Interviewer: The target is a bacterial DUF1653 domain-containing protein: MAQQEIKPGKKYRHFKGNEYLVLHIAKHSETMEDLVVYQALYGEGGIWVRPLSMFTEKVEINGQLISRFEECL

The starting nanobody, numbered sequentially, is: EVQLVESGGGVVQPGGSLRLSCAASGFTISNVLMYWYRQAAGIERELIASIGTNDFRFYADSVKGRFTISRDNSENTMYLQMNSLRAEDTGLYYCVKSDENRPEDDYDDEFDHWGQGTLVTVSS

Predicted complex (target, then binder):
Amino acid sequence: MAQQEIKPGKKYRHFKGNEYLVLHIAKHSETMEDLVVYQALYGEGGIWVRPLSMFTEKVEINGQLISRFEECL
Amino acid sequence: EVQLVESGGGVVQPGGSLRLSCAASGFTISNVLMYWYRQAAGIERELIASIGTNDFRFYADSVKGRFTISRDNSENTMYLQMNSLRAEDTGLYYCVKSDENRPEDDYDDEFDHWGQGTLVTVSS
Repeated sequence: MAQQEIKPGKKYRHFKGNEYLVLHIAKHSETMEDLVVYQALYGEGGIWVRPLSMFTEKVEINGQLISRFEECL
Repeated sequence: EVQLVESGGGVVQPGGSLRLSCAASGFTISNVLMYWYRQAAGIERELIASIGTNDFRFYADSVKGRFTISRDNSENTMYLQMNSLRAEDTGLYYCVKSDENRPEDDYDDEFDHWGQGTLVTVSS
């Protein structure tokens, strides 16, 4: 299954509906894991970090497999 | 203080319709992600629909095409229009407010605010 490409500077939507701006793809300095640095486009605009594998993961909701995040086109 | 008051539940025959309302107070409904969850007896709560601050709408496959989430910002009220109701739609329907200062989780979490629910019974 092809993983979606995460592009800094693009907006992504969590399946529940809130949107985020991906700021960077960084590496964890000790583990070398790729991390998505993203900013909420709601509320106080918090900046969050999540492993790239988790950002691109599909999740099961009510028996249905869906993308956790999708690019806003 | 955040309060969510659901109404509009009742008994309806299969194929019927109901419109649920969630009157919100203590926050502006258009500024946060809002959800409808349902819970049938003995089953975990199920996310059935959400509406984002950008009016993006999510529906569970089980209700897609039959249910419509909406809101009226002038009344600070969210709605769920339920058409073509089926026996499996029976359950307690909850209005839920997200915490706008945290990132979304895939599932419900301890930072969401929940109403007390309104009961929908679909029976022949």

Designer: All structures and binding outcomes here are computed predictions, not measurements.

Interviewer: Does combining Pro103Met, Asp105Glu and Asp106Thr in CDR3 disrupt association with the target?

Designer: Yes, predicted binding weakens, so the parent stays. Its Pro103 rests against target Trp48, while Asp106 hydrogen-bonds to target His14 and pairs with target Arg68. Threonine lacks that negative charge, but the variant has no reliable pose, and no single swap can be blamed.

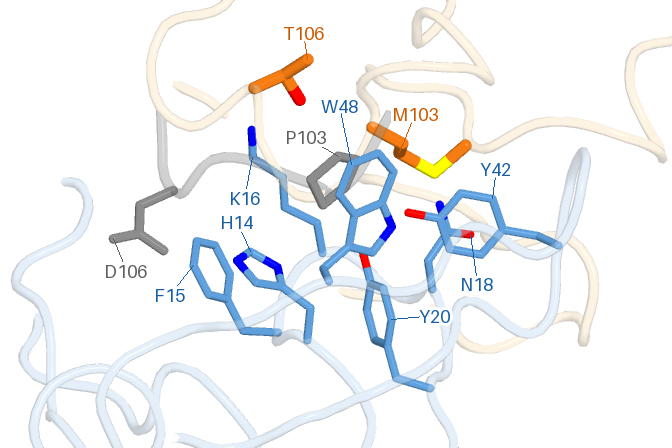
Asp106Thr and Pro103Met overlaid on the parent's pose near target His14 and Trp48, with old side chains gray, new ones orange and target residues blue. Throughout, dashed lines are the polar contacts of just the one model drawn; a bond that most other predictions lack is treated as absent in the text.

Interviewer: Which direction does affinity move with Glu104Asp?

Designer: Predicted affinity stays about level, and the parent remains. Glutamate hydrogen-bonds to target His14 and the backbone of target Asn18. The shorter aspartate bonds to target Asn18 and Tyr20 instead, apparently an even trade here.

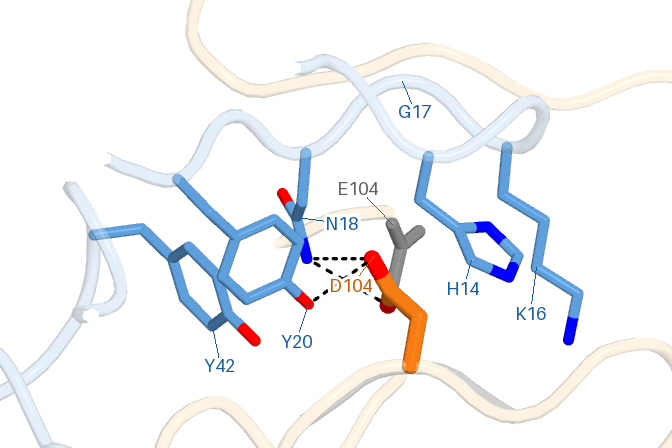
Glu104Asp beside target His14, Asn18 and Tyr20.

Interviewer: Can you tell me whether Asn54His in CDR2 improves or worsens binding?

Designer: Neither; it looks neutral in the model and isn't kept. Both side chains hydrogen-bond to target Glu19. Nearby, binder Thr53 gains contacts with target Gly17 and Glu19, while binder Phe56 leaves that glycine.

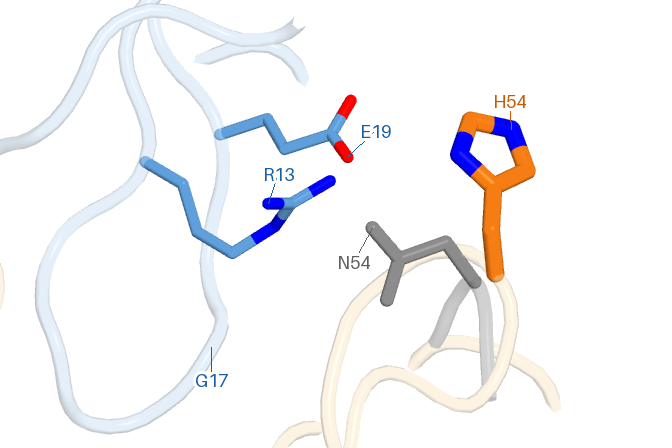
Asn54His near target Arg13, Gly17 and Glu19.

Interviewer: Is Thr53Val with Asp105Asn and Tyr107His likely to strengthen binding?

Designer: Yes, that's the prediction, and this becomes the parent. The contacts don't explain why. Position 53 has little contact either way, 105 keeps its backbone bond to target Lys16, and histidine loses tyrosine's hold on target Glu60 and Ile61.

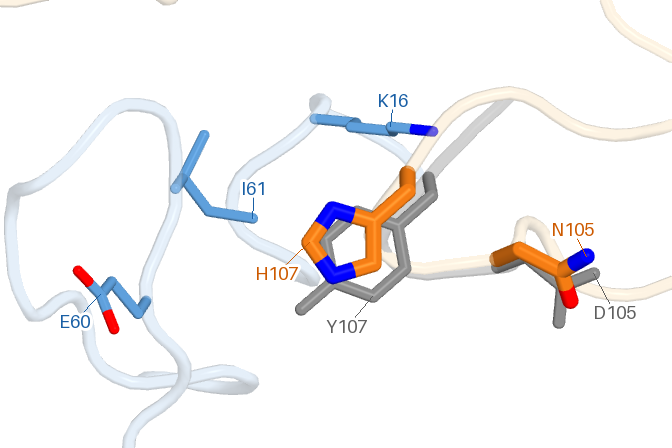
Tyr107His and Asp105Asn near target Lys16, Glu60 and Ile61.

Interviewer: What does Arg102Gly do to binding?

Designer: It weakens predicted binding and is dropped. The backbone hydrogen bond to target Tyr42 survives, so the cost may be flexibility: glycine could loosen CDR3, making its bound shape harder to hold.

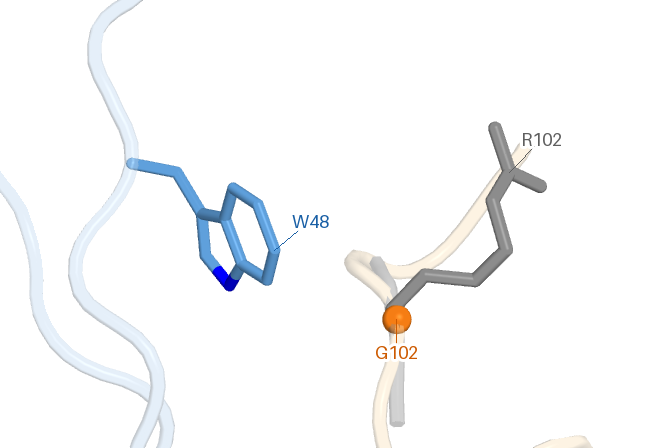
Arg102Gly near target Trp48.

Interviewer: Do Leu33Trp, Phe56Tyr and Glu104Lys disrupt association?

Designer: Yes, severely in the prediction, leaving no trustworthy pose, so the parent stays. Its Leu33 and Glu104 both touch target Lys16, and Phe56 lies against target Arg13 and Gly17. Tryptophan may crowd the site, and the new lysine may repel the target's.

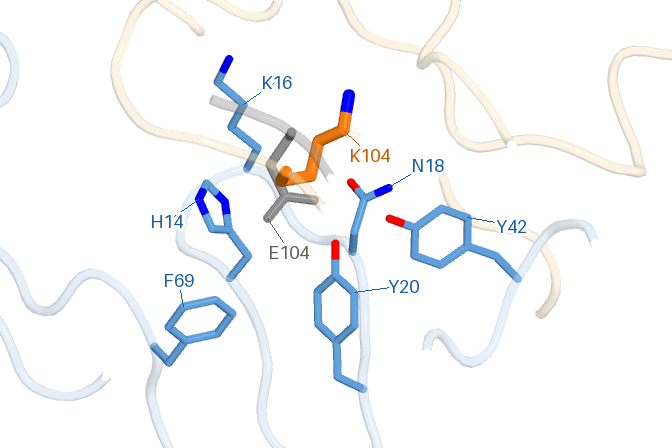
Glu104Lys among target His14, Lys16, Asn18 and Tyr20.

Interviewer: Which way does affinity move with Leu33Tyr, Asn54Tyr and Pro103Met?

Designer: Sharply downward in the model, and none is kept. The original residues meet target Lys16, Asn18, Glu19 and Trp48. Larger replacements might not fit, and losing proline may relax the loop, but without a dependable pose that's conjecture.

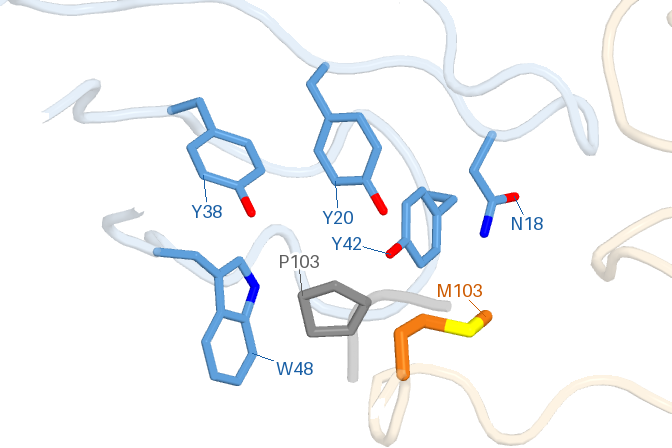
Pro103Met overlaid on the parent's pose near target Tyr38, Tyr42 and Trp48.

Interviewer: Does Asn105Ser improve or worsen binding?

Designer: It improves predicted binding and joins the parent. Both residues bond to target Lys16 through their backbone, so the contacts show no cause. Perhaps the smaller serine suits this stretch of loop better.

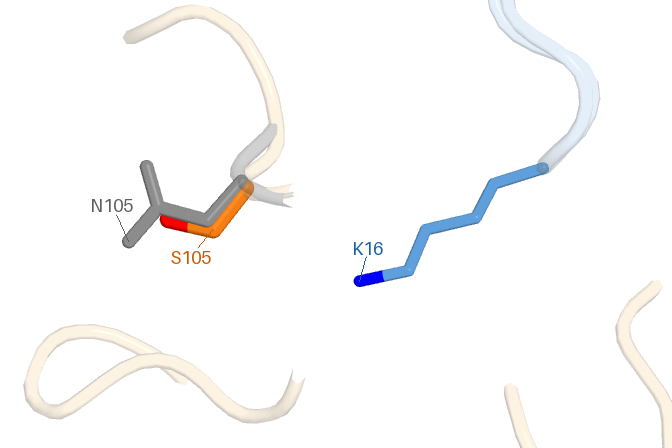
Asn105Ser beside target Lys16.

Interviewer: Are Tyr35Ala, Glu104Val and Asp106Tyr likely to strengthen binding?

Designer: No, they're predicted to weaken it and are discarded. Alanine loses tyrosine's contact with target Lys16. Valine still touches that lysine, but its nonpolar side chain can't hydrogen-bond to target Asn18 or Tyr20. Tyr106 only grazes target His14 and Arg68, giving up aspartate's hydrogen bond and salt bridge.

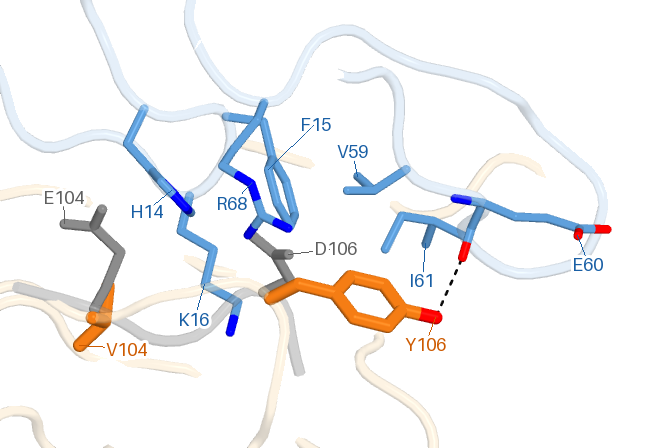
Asp106Tyr and Glu104Val near target His14, Lys16 and Arg68.

Interviewer: What do Asn54Ser, His107Tyr and Phe111Asn do?

Designer: They strengthen modelled binding, and all carry forward. Serine preserves the bond to target Glu19, the restored tyrosine leans on target Ile61, and position 111 still makes no lasting contact. Binder Tyr37 also gains a hydrogen bond to target Lys16. The added contacts may help, but credit belongs to the set.

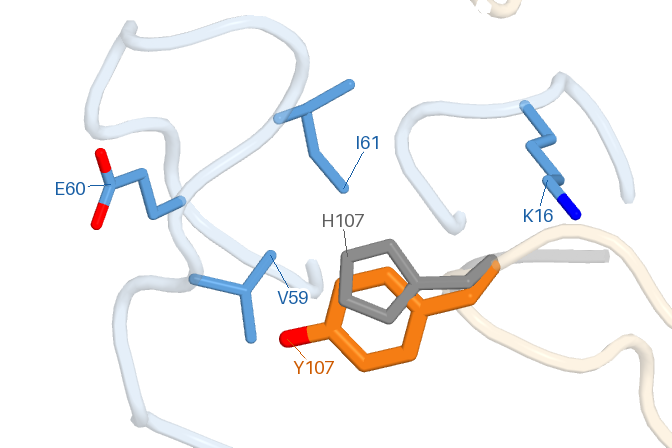
His107Tyr near target Lys16, Glu60 and Ile61.

Interviewer: Do Leu33Ser, Pro103Gly and Asp106Asn disrupt association?

Designer: Yes, predicted binding falls steeply, with no credible pose, and the parent stands. The swaps remove nonpolar surface facing target Lys16, Gly17, Asn18 and Trp48, and neutralize the partner of target Arg68. Any of these could matter.

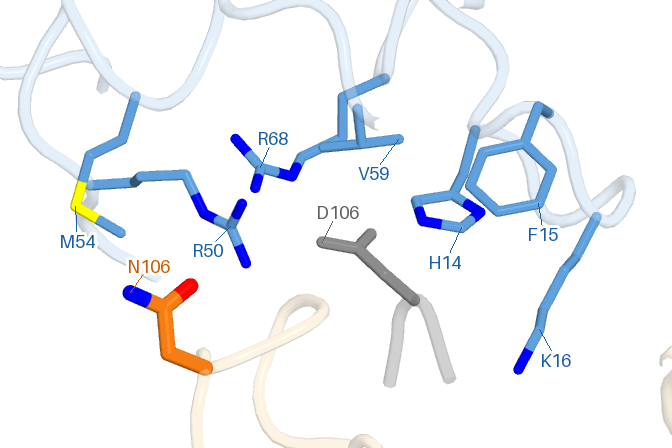
Asp106Asn overlaid on the parent's pose near target His14, Phe15 and Arg68.

Interviewer: Which direction does affinity move with Glu104Asp on this parent?

Designer: Far downward in the prediction, so glutamate stays. Aspartate still bonds to target Asn18 and Tyr20 but no longer touches target Lys16, which also loses its bond to binder Tyr37. Shorter reach may matter now, whereas the starting glutamate had no steady contact with that lysine to lose. A swap's effect can depend on its surroundings.

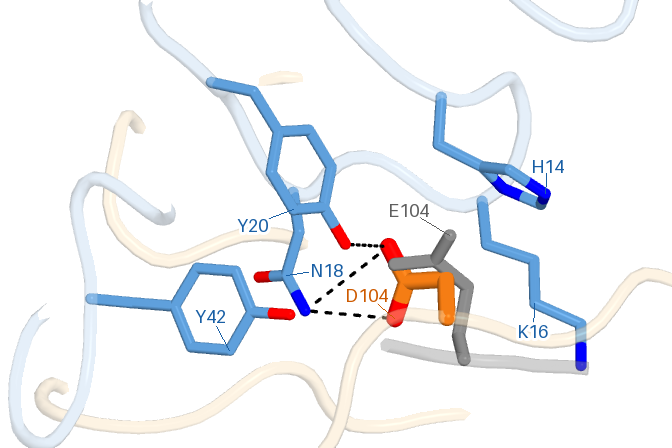
Glu104Asp near target Lys16, Asn18 and Tyr20.

Interviewer: Can you tell me whether Glu100Pro, Asp108Pro and Asp109Asn improve or worsen binding?

Designer: They improve it in the model, giving a new parent. Pro100 only brushes target Gly43, where glutamate sat more closely, and positions 108 and 109 remain off the interface. Elsewhere, binder Val53 engages target Asn18 and Tyr42, and binder Glu104 trades some contact with target Tyr20 for a salt bridge to target Lys16, although binder Tyr37 releases that lysine. The prolines may stiffen CDR3, or shedding negative charge may help.

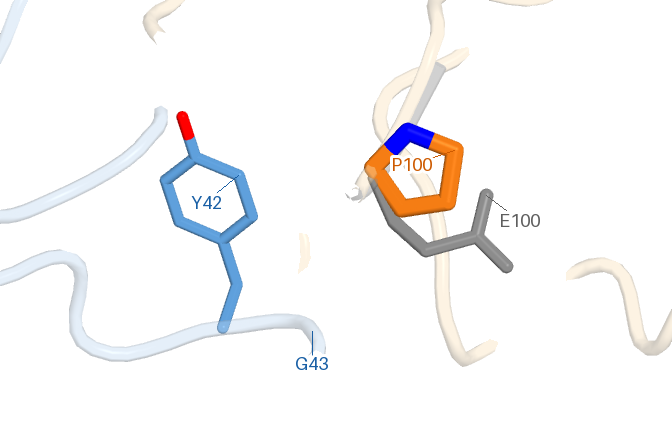
Glu100Pro beside target Tyr42 and Gly43.

Interviewer: Are Ser54Asn, Pro100Phe and Ser105Glu likely to strengthen binding?

Designer: No, they're expected to weaken it greatly, and the parent stays. No convincing pose emerges. Asn54 bonds to target Glu19 in earlier designs, so suspicion falls more on bulky phenylalanine near target Tyr42 and Gly43, or long glutamate where the backbone meets target Lys16.

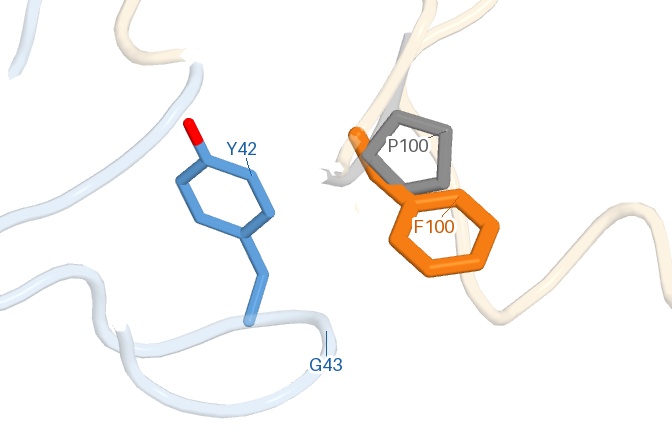
Pro100Phe beside target Tyr42 and Gly43.

Interviewer: What do Leu33Ile, Ile51Pro and Phe56Met do to binding?

Designer: They weaken predicted binding heavily and are dropped. Position 33 loses target Lys16, position 56 loses target Gly17, and binder Val53 leaves target Asn18 and Tyr42. Ile51 hardly meets the target, but proline there could distort the start of CDR2.

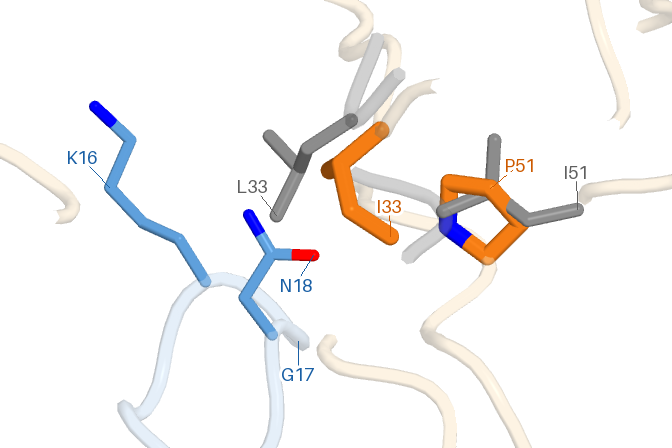
Leu33Ile and Ile51Pro near target Lys16, Gly17 and Asn18.

Interviewer: Does Ser50Glu in CDR2 disrupt association?

Designer: Yes, strongly in the model, so serine stays. Glutamate gains a salt bridge to target Lys16 but loses serine's hydrogen bond to that residue's backbone. Binder Leu47 also leaves the lysine, and binder Leu33 leaves target Gly17 and Asn18. The longer side chain probably disturbs more than its charge repays.

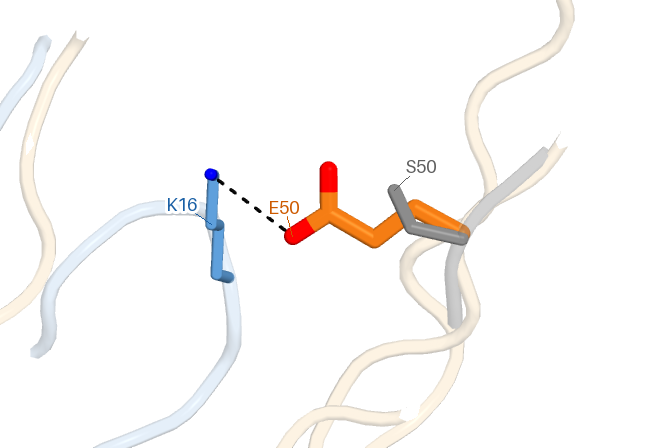
Ser50Glu beside target Lys16, with the parent overlaid on the variant's pose.

Interviewer: Where does affinity go with Ser54Lys, Phe56Asp and Arg102Ile?

Designer: Predicted affinity drops a long way, and the parent remains. Lysine near target Glu19 and aspartate near target Arg13 sound complementary, yet no reliable pose results. Losing the ring against target Arg13 and Gly17 may hurt, as may branching beside the backbone bond to target Tyr42.

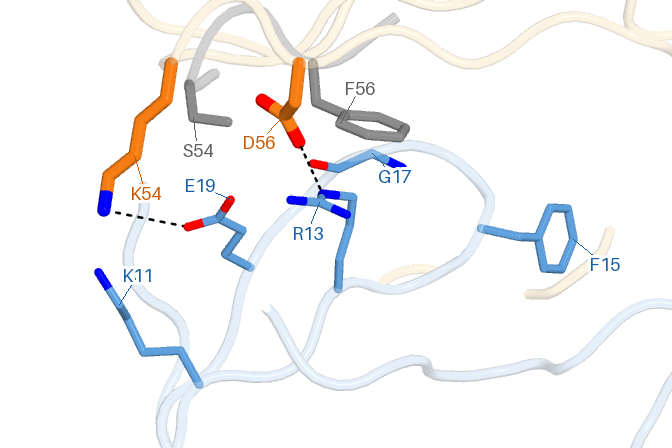
Phe56Asp and Ser54Lys near target Arg13, Gly17 and Glu19.

Interviewer: Does Leu33Ile alone, in CDR1, improve or worsen binding?

Designer: It greatly worsens predicted binding, so leucine stays. Both isomers touch target Lys16, Gly17 and Asn18, but binder Glu104 loses its salt bridge and binder Val53 loses target Asn18 and Tyr42. Despite some new contacts elsewhere, branching closer to the backbone may shift the fit unfavorably.

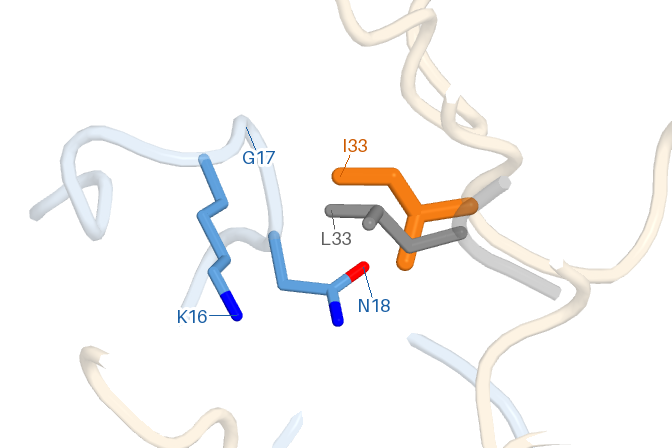
Leu33Ile against target Lys16, Gly17 and Asn18.

Interviewer: Which design comes out best?

Designer: The current parent, carrying Thr53Val, Asn54Ser, Glu100Pro, Asp105Ser, Asp108Pro, Asp109Asn and Phe111Asn. It has a confidently modelled interface and is predicted to bind far better than the start.

Its sequence is: EVQLVESGGGVVQPGGSLRLSCAASGFTISNVLMYWYRQAAGIERELIASIGVSDFRFYADSVKGRFTISRDNSENTMYLQMNSLRAEDTGLYYCVKSDPNRPESDYPNENDHWGQGTLVTVSS

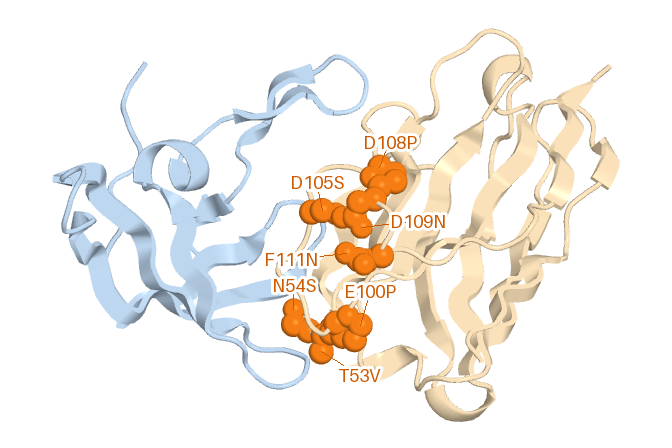
The final complex, with the target pale blue, the binder pale orange and side chains that differ from the start as orange spheres.

Interviewer: What does this target want from a binder?

Designer: The predictions favor a close fit around target Lys16: leucine at binder position 33, small serines at 50 and 105, and glutamate's reach and charge at 104. Single swaps support each of these.

Other contacts persist in the best design, though their value is less certain because those positions change only in groups. Binder Asp106 pairs with target Arg68, binder Pro103 meets target Trp48, and the binder's aromatic Phe56 and Tyr107 cover target Arg13 and Ile61, respectively. Binder position 54 accepts several hydrogen-bonding partners for target Glu19, and a more proline-rich, less acidic CDR3 fares well as a package.

The predictions argue against glycine at 102, even a subtle shape change at 33, and a long acid at 50, however attractive its salt bridge looks.